Shaping a nanobody against ribosomal protein bS16

The target is bS16, a protein of the small subunit of the bacterial ribosome. Its site combines strand residues R8, Y17 and Y39, loop residues C12 to F16, R28, P41, F42 and T49, and helical residues K70, Y73, L74 and L77. The structures and binding effects described here are all a model's predictions, and none has been measured.

Target sequence: MERIRLQRFGRCHQPFYAIVVANKKSKRDGKCIERLGYYNPFAAGSEKTINLNIERYQYWFEKGAQPSDKAKYLFKLAKKTLRTENESQ

Starting nanobody, numbered sequentially along the chain: QVQLQESGGGLVQAGGSLRLSCAASGYTGSPSHMGWYRQAPGKEREFVAAIDDEGNIWYADSVKGRFTISRDNAKNTVYLQMNSLKPEDTAVYYCAAVLREDLLRAYWGQGTQVTVSS

Folding the sequences together gives this model.
Amino acid sequence: MERIRLQRFGRCHQPFYAIVVANKKSKRDGKCIERLGYYNPFAAGSEKTINLNIERYQYWFEKGAQPSDKAKYLFKLAKKTLRTENESQ
Amino acid sequence: QVQLQESGGGLVQAGGSLRLSCAASGYTGSPSHMGWYRQAPGKEREFVAAIDDEGNIWYADSVKGRFTISRDNAKNTVYLQMNSLKPEDTAVYYCAAVLREDLLRAYWGQGTQVTVSS
């Protein structure tokens, strides 16, 4: 059973996470099936705080992948941000 | 509303120590991340240290082994113990926090001056 979770970048010296699909048996820093995006909690200037492929997240969720609480919350925030951006155009 | 207040800055001789504190007011939960950045005149703001709500800790290479970050969850306060200070550590130190209720927004303090004389 697959999971959707945040994974620390191994050599990053500041907080920065990949949002990934990984096997239930995979270790936290282990191999992932697919990278869905990233989360940068202290993003500054022109940096984006979040980048998430909504369609690929939904695909894996519908196939039974279990998202962590943080992944679920980031998905909701990313959808809200995308919807607001589309409406302003 | 949520505000971050730094304290503990000042003037210190090279080789000395300072302890910075930053309290988050107007917030009753537990921050997802708290950390420290610094900015010297004419330079870009740079990362110093961070701690999250799972016990993970990050340090910039330039301060690793000399600075220690910690947090007191009961007070929503983060600390930066700065030992073996060097003149190149001279900067305005900014506290930063990301709250669990809005992971896409970082809050920043007004900064505290740290000056290390030779």

At the outset, the binder's H33 and W58 lie against the target's P15 and Y17, its Y37, A96 and V98 gather around F42, and its L103 and L104 reach the helical side.

We begin with S to P at position 32 in CDR1 and L to Y at position 103 in CDR3. Predicted affinity falls sharply relative to the starting design. L103 packs against the target's Y39, Y73 and L74, while S32 grazes K70. The variant cannot be placed reliably, so we can only suspect that tyrosine crowds that surface or proline distorts the loop.

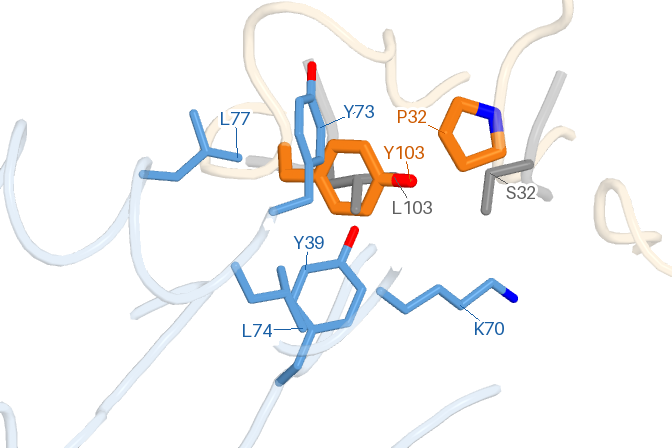
L103Y and S32P near the target's Y39, K70, Y73 and L74, with old side chains gray, new ones orange and target residues blue. In every panel, a dashed line is a polar contact in that particular model; a bond that most other predictions lack is treated as absent in the text.

Next come W to Y at position 58 in CDR2 and L to W at position 104 in CDR3. This variant may well bind less tightly, the model suggests. Y58 trades packing on the target's Y17 for a hydrogen bond. W104 keeps L77 and gains a backbone hydrogen bond to T49, but stops packing on T49 and I50. The new bonds may not repay the lost packing.

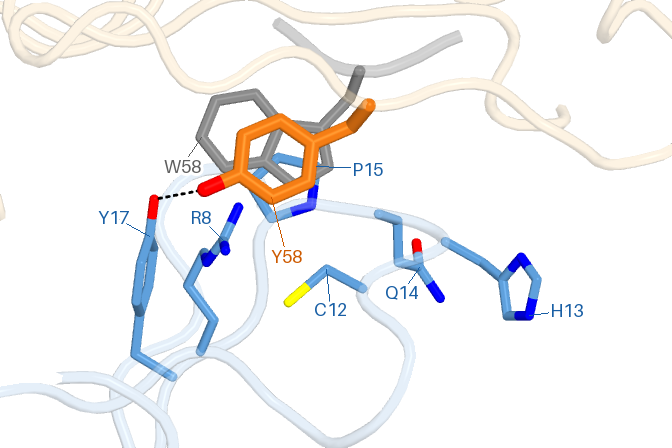
W58Y beside the target's R8, H13, Q14, P15 and Y17.

If we introduce N to M at position 56 in CDR2 and R to N at position 100 in CDR3, predicted binding holds steady. Methionine packs on the target's R8 where asparagine made a hydrogen bond, and residue 100 stays peripheral. That bond looks dispensable, but the starting design remains the best so far.

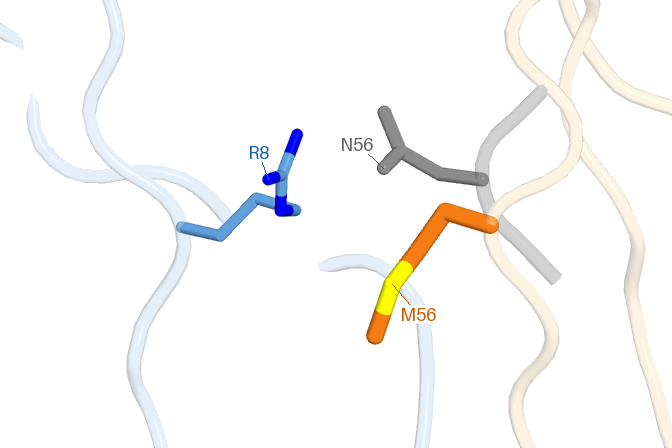
N56M beside the target's R8.

After G to E at position 35 in CDR1 and N to Y at position 56, modelled binding moves far downward. No dependable complex emerges. G35 lies just by the target's F42, where a charged side chain may find little room, though the tyrosine introduced by R8 could also be responsible.

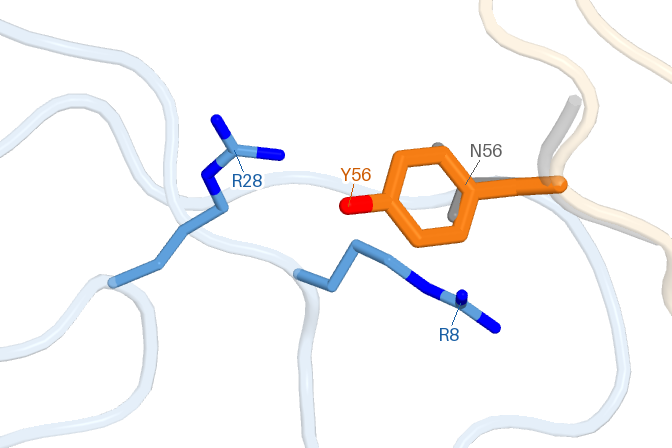
N56Y, laid onto the earlier design's pose, with the target's R8 and R28.

Once W to Y at position 58 is paired with D to V at position 102 in CDR3, the predicted interaction is undermined. Y58 again stops packing on the target's Y17, this time without a hydrogen bond in return, while residue 102 only brushes Y73. The recurrence suggests that tryptophan's broader ring suits this patch better.

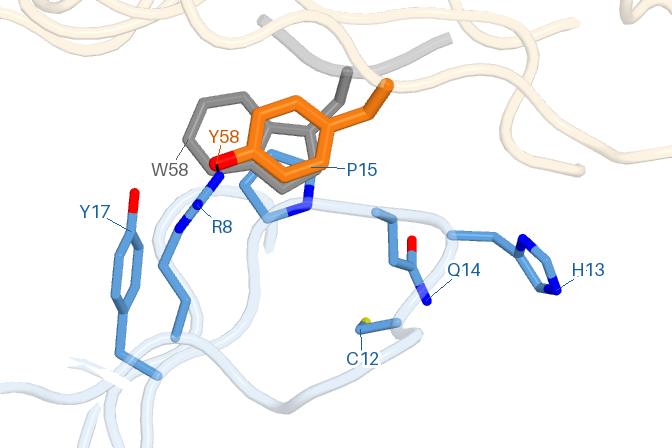
W58Y with the target's R8, P15 and Y17.

Applied together, P to I at position 31 in CDR1 and N to T at position 56 are predicted to be neutral. Residue 31 makes no lasting contact in either form, and threonine, like methionine, rests on the target's R8 without the hydrogen bond. Neither replacement is kept.

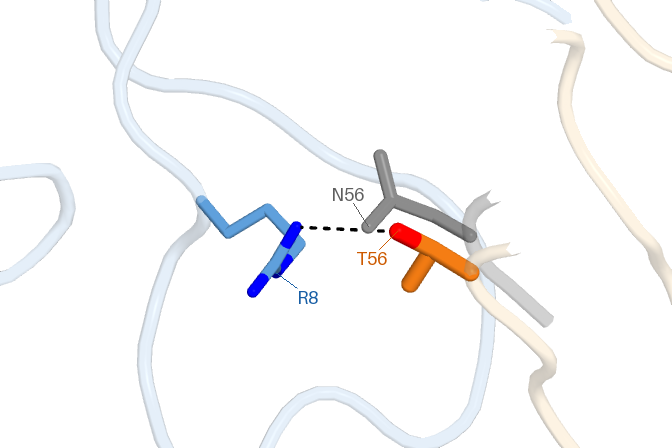
N56T beside the target's R8.

Following S to K at position 32 and Y to E at position 59 in CDR2, computed affinity drops steeply. There is no trustworthy pose to inspect. A lysine near the target's K70 could be repelled, but losing Y59, which skims H13, may also matter.

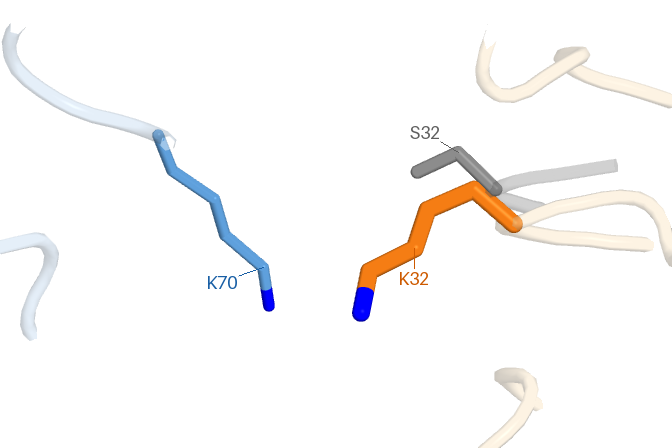
S32K near the target's K70.

The variant with D to S at position 102 and A to K at position 106, both in CDR3, is expected to bind less tightly. S102 loses its faint contact with the target's Y73 and L77, and K106 bonds to the backbone of A43. Around the target's F42, the binder's A96 lets go while Y37 and F47 gain contacts. These mixed changes do not clearly explain the decline.

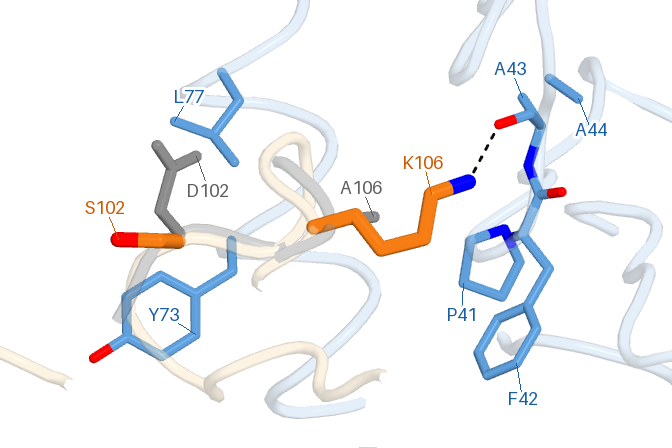
A106K and D102S with the target's F42, A43, Y73 and L77.

If we introduce N to L at position 56 and V to G at position 98 in CDR3, the model gives looser binding. The pose is uncertain. Since position 56 has already accepted methionine, the likelier cause is glycine, which removes the side chain covering the target's P41 and F42.

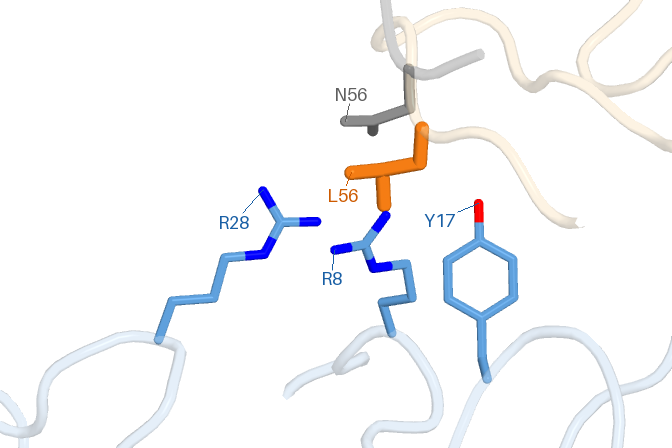
N56L with the target's R8, Y17 and R28.

With H to N at position 33 in CDR1 and N to D at position 56, modelled binding moves upward. N33 gives up packing on the target's P15 and Y17, but keeps the hydrogen bond to Y17 and the packing on P41 and F42. D56 forms salt bridges with R8 and R28. Nearby, the binder's S32 now bonds to K70, D52 to Y17, and the I57 backbone to R8. The smaller residue may let these loops settle closer, though the credit cannot be divided. This becomes the best design so far.

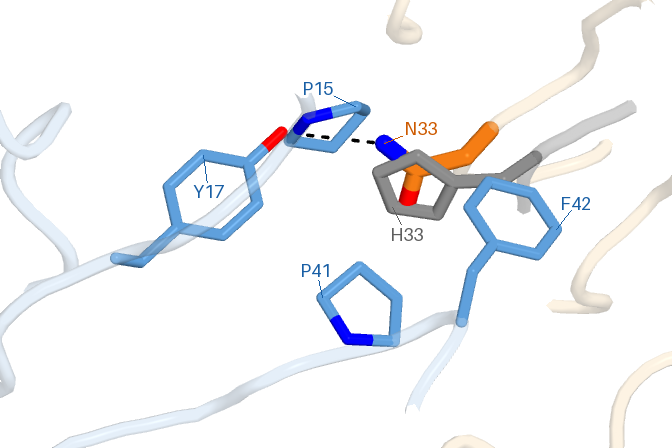
H33N with the target's P15, Y17, P41 and F42.

Once N to V at position 33 and D to I at position 52 in CDR2 are made, the predicted interaction is badly weakened. Neither side chain can hydrogen bond to the target's Y17, and V33 also loses P41. Although I52 packs on P15 and Y17, and the binder's D56 and W58 take over bonding to Y17, that hydroxyl seems better served by its previous polar partners.

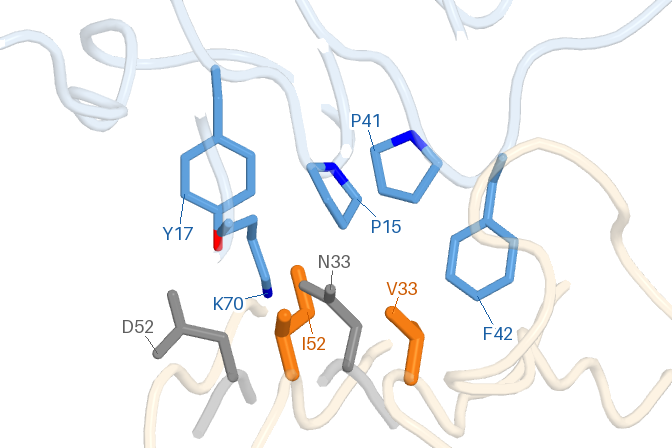
N33V and D52I around the target's P15, Y17 and F42.

Applied to the best design so far, A to V at position 96 and L to Q at position 104, both in CDR3, favor binding in the model. V96 offers the target's F42 a larger nonpolar surface. Q104 keeps L77 but releases T49 and I50, and the binder's D102 and L103 backbone replace E101 in bonding to Y73. A snugger fit at F42 is plausible, though unproven. Both replacements are carried forward.

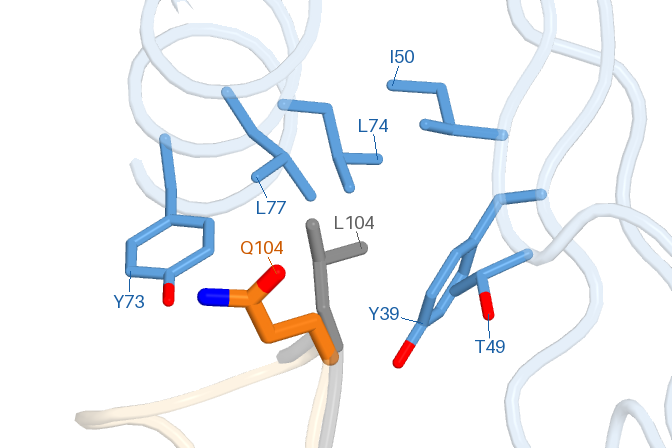
L104Q with the target's T49, I50, Y73 and L77.

Following S to A at position 32 and D to R at position 56, predicted affinity is maintained. Alanine loses the hydrogen bond to the target's K70. Arginine gives up the bridges to R8 and R28 and sits near R28's like charge, but pairs with D29 and bonds to the L6 backbone, which may compensate. We keep S32 and D56.

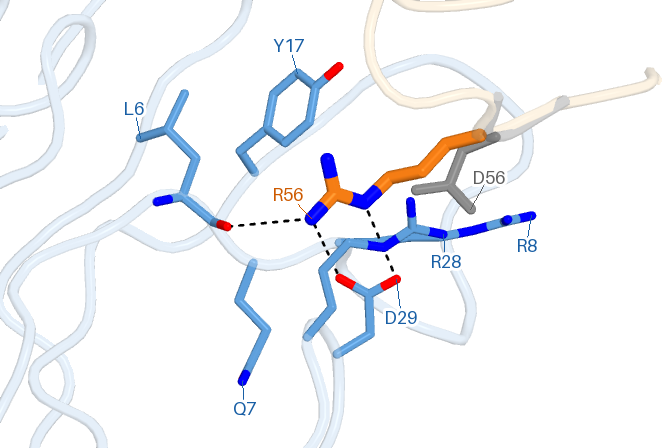
D56R among the target's L6, R8, R28 and D29.

The variant with P to F at position 31 and S to Y at position 32 is predicted to bind far less tightly. F31 stays clear of the target. Y32 packs on the target's Y17, Y39 and K70, but its bond to K70 is gone, N33 leaves P41, and D56 loses its bridge to R8. Alanine was tolerated here, so bulk is a likelier problem than the missing bond.

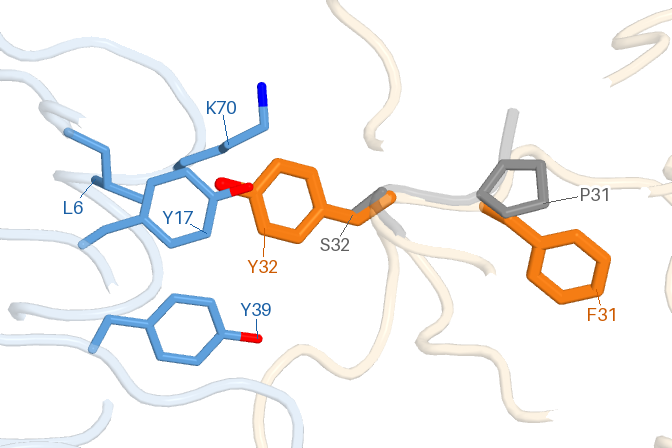
S32Y and P31F with the target's Y17, Y39 and K70.

If we introduce V to P at position 98 and L to V at position 103, modelled binding becomes much looser. The binder shifts on the target. P98 keeps P41 but loses F42, and V103 abandons Y39, K70, Y73 and L74 for L77 and T81. Two nonpolar anchors are disturbed together, and either could drive the shift.

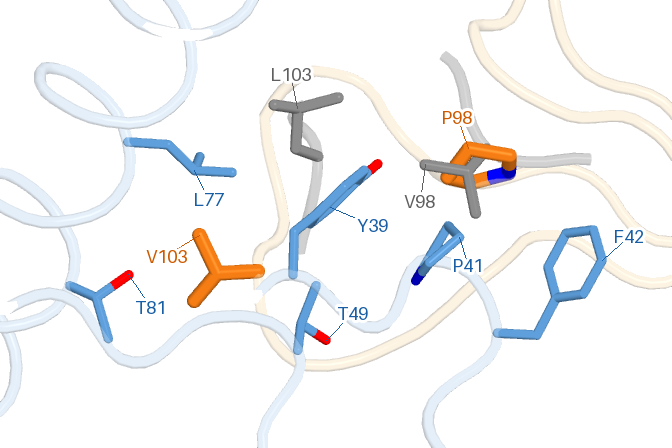
L103V and V98P, with the old binder laid onto the new pose, near the target's Y39, P41, F42, L77 and T81.

After D to N at position 52 and L to F at position 103, computed binding moves sharply downward. N52 still bonds to the target's Y17, and F103 packs on the same residues as leucine. However, the binder's bonds from S32 to K70, I57 to R8, and D102 and the 103 backbone to Y73 disappear, while others form. The ring may pry the interface apart, but the contacts do not account for so large a loss.

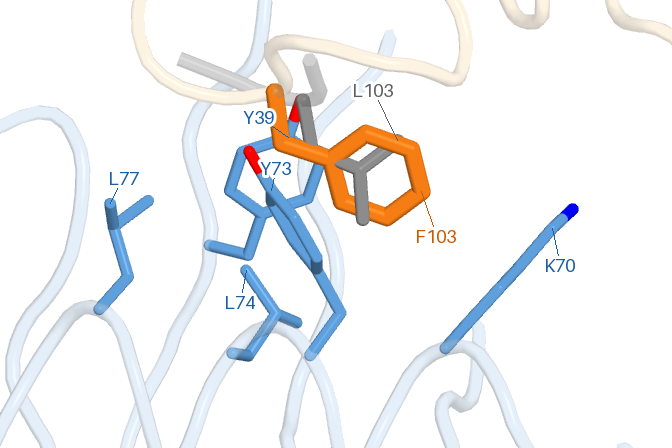
L103F among the target's Y39, K70, Y73 and L74.

Once D to Q at position 56 and D to E at position 102 are made, the predicted interaction is strengthened. Q56 simply packs on the target's R8, so the salt bridges are evidently not required. E102 only grazes Y73, which now bonds to the binder's Q104 and E101 backbone instead of residues 102 and 103. Why this exchange helps is unclear. It becomes the best design so far.

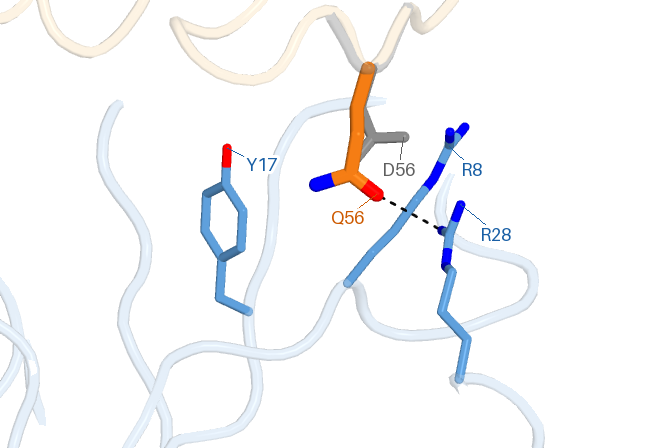
D56Q with the target's R8, Y17 and R28.

Applied together, N to H at position 33 and I to P at position 57 in CDR2 strongly disfavor binding in the model. Histidine regains packing on the target's P15 and Y17 but loses P41. Proline, which lacks an amide hydrogen and restricts the backbone, loses the bond to R8. The binder's S32 and D53 also release K70, and D52 releases Y17. Either replacement could be unsettling this polar network.

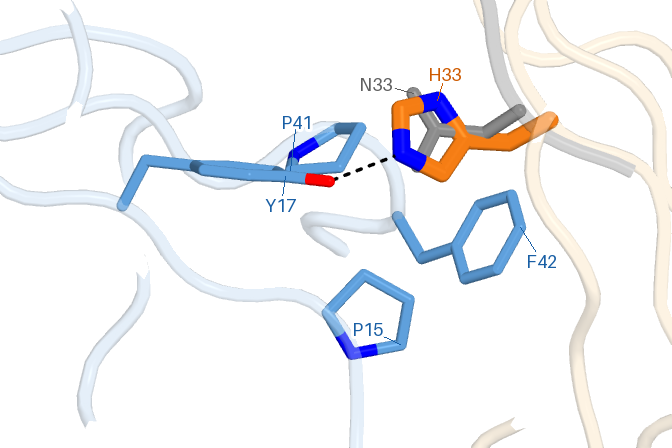
N33H with the target's P15, Y17, P41 and F42.

Following L to E at position 103 and A to M at position 106, predicted affinity decreases greatly. E103 keeps the backbone bond to the target's Y39 and packs on Y39 and Y73, but loses K70 and L74. M106 reaches F42. A carboxylate probably suits leucine's largely nonpolar seat poorly, even with K70 nearby.

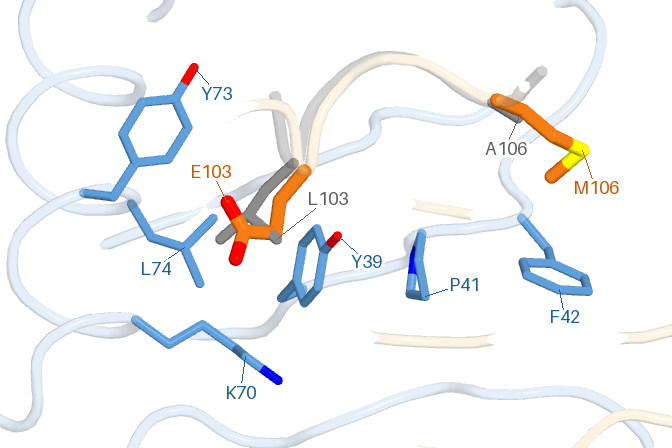
L103E and A106M with the target's Y39, F42, Y73 and L74.

The best design overall carries H33N, N56Q, A96V, D102E and L104Q. It has a confidently modelled interface and is predicted to bind far better than the start.

Final sequence: QVQLQESGGGLVQAGGSLRLSCAASGYTGSPSNMGWYRQAPGKEREFVAAIDDEGQIWYADSVKGRFTISRDNAKNTVYLQMNSLKPEDTAVYYCVAVLREELQRAYWGQGTQVTVSS

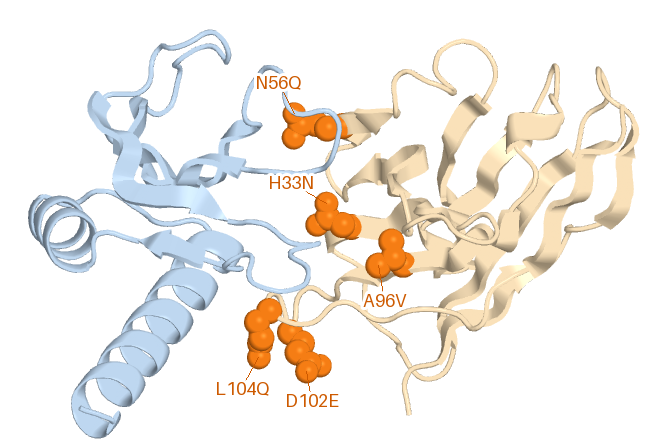
The final complex, with the target pale blue, the binder pale orange and side chains that differ from the start as orange spheres.

The predictions favor nonpolar anchors of the right size, with polar partners between them. On the binder, that means leucine at 103 against the target's Y39, K70, Y73 and L74, valines at 96 and 98 with Y37 around F42, and tryptophan at 58 with F47 and A50 along the stretch from H13 to Y17. The target's Y17 is best met by N33 and D52, and its K70 by D53 and a small residue at 32. Position 56 accepts varied chemistry beside R8, with glutamine in the best design, while Q104 and an acidic residue at 102 accompany the best results by Y73.

The predictions argue against replacing L103, shrinking W58, putting glycine or proline at 98, using a large residue or proline at 32, adding charge at 35, placing proline at 57, or making 33 and 52 nonpolar. Because every replacement came in a pair, the preferences that recur with different partners, notably at 32, 58 and 103, deserve the most weight.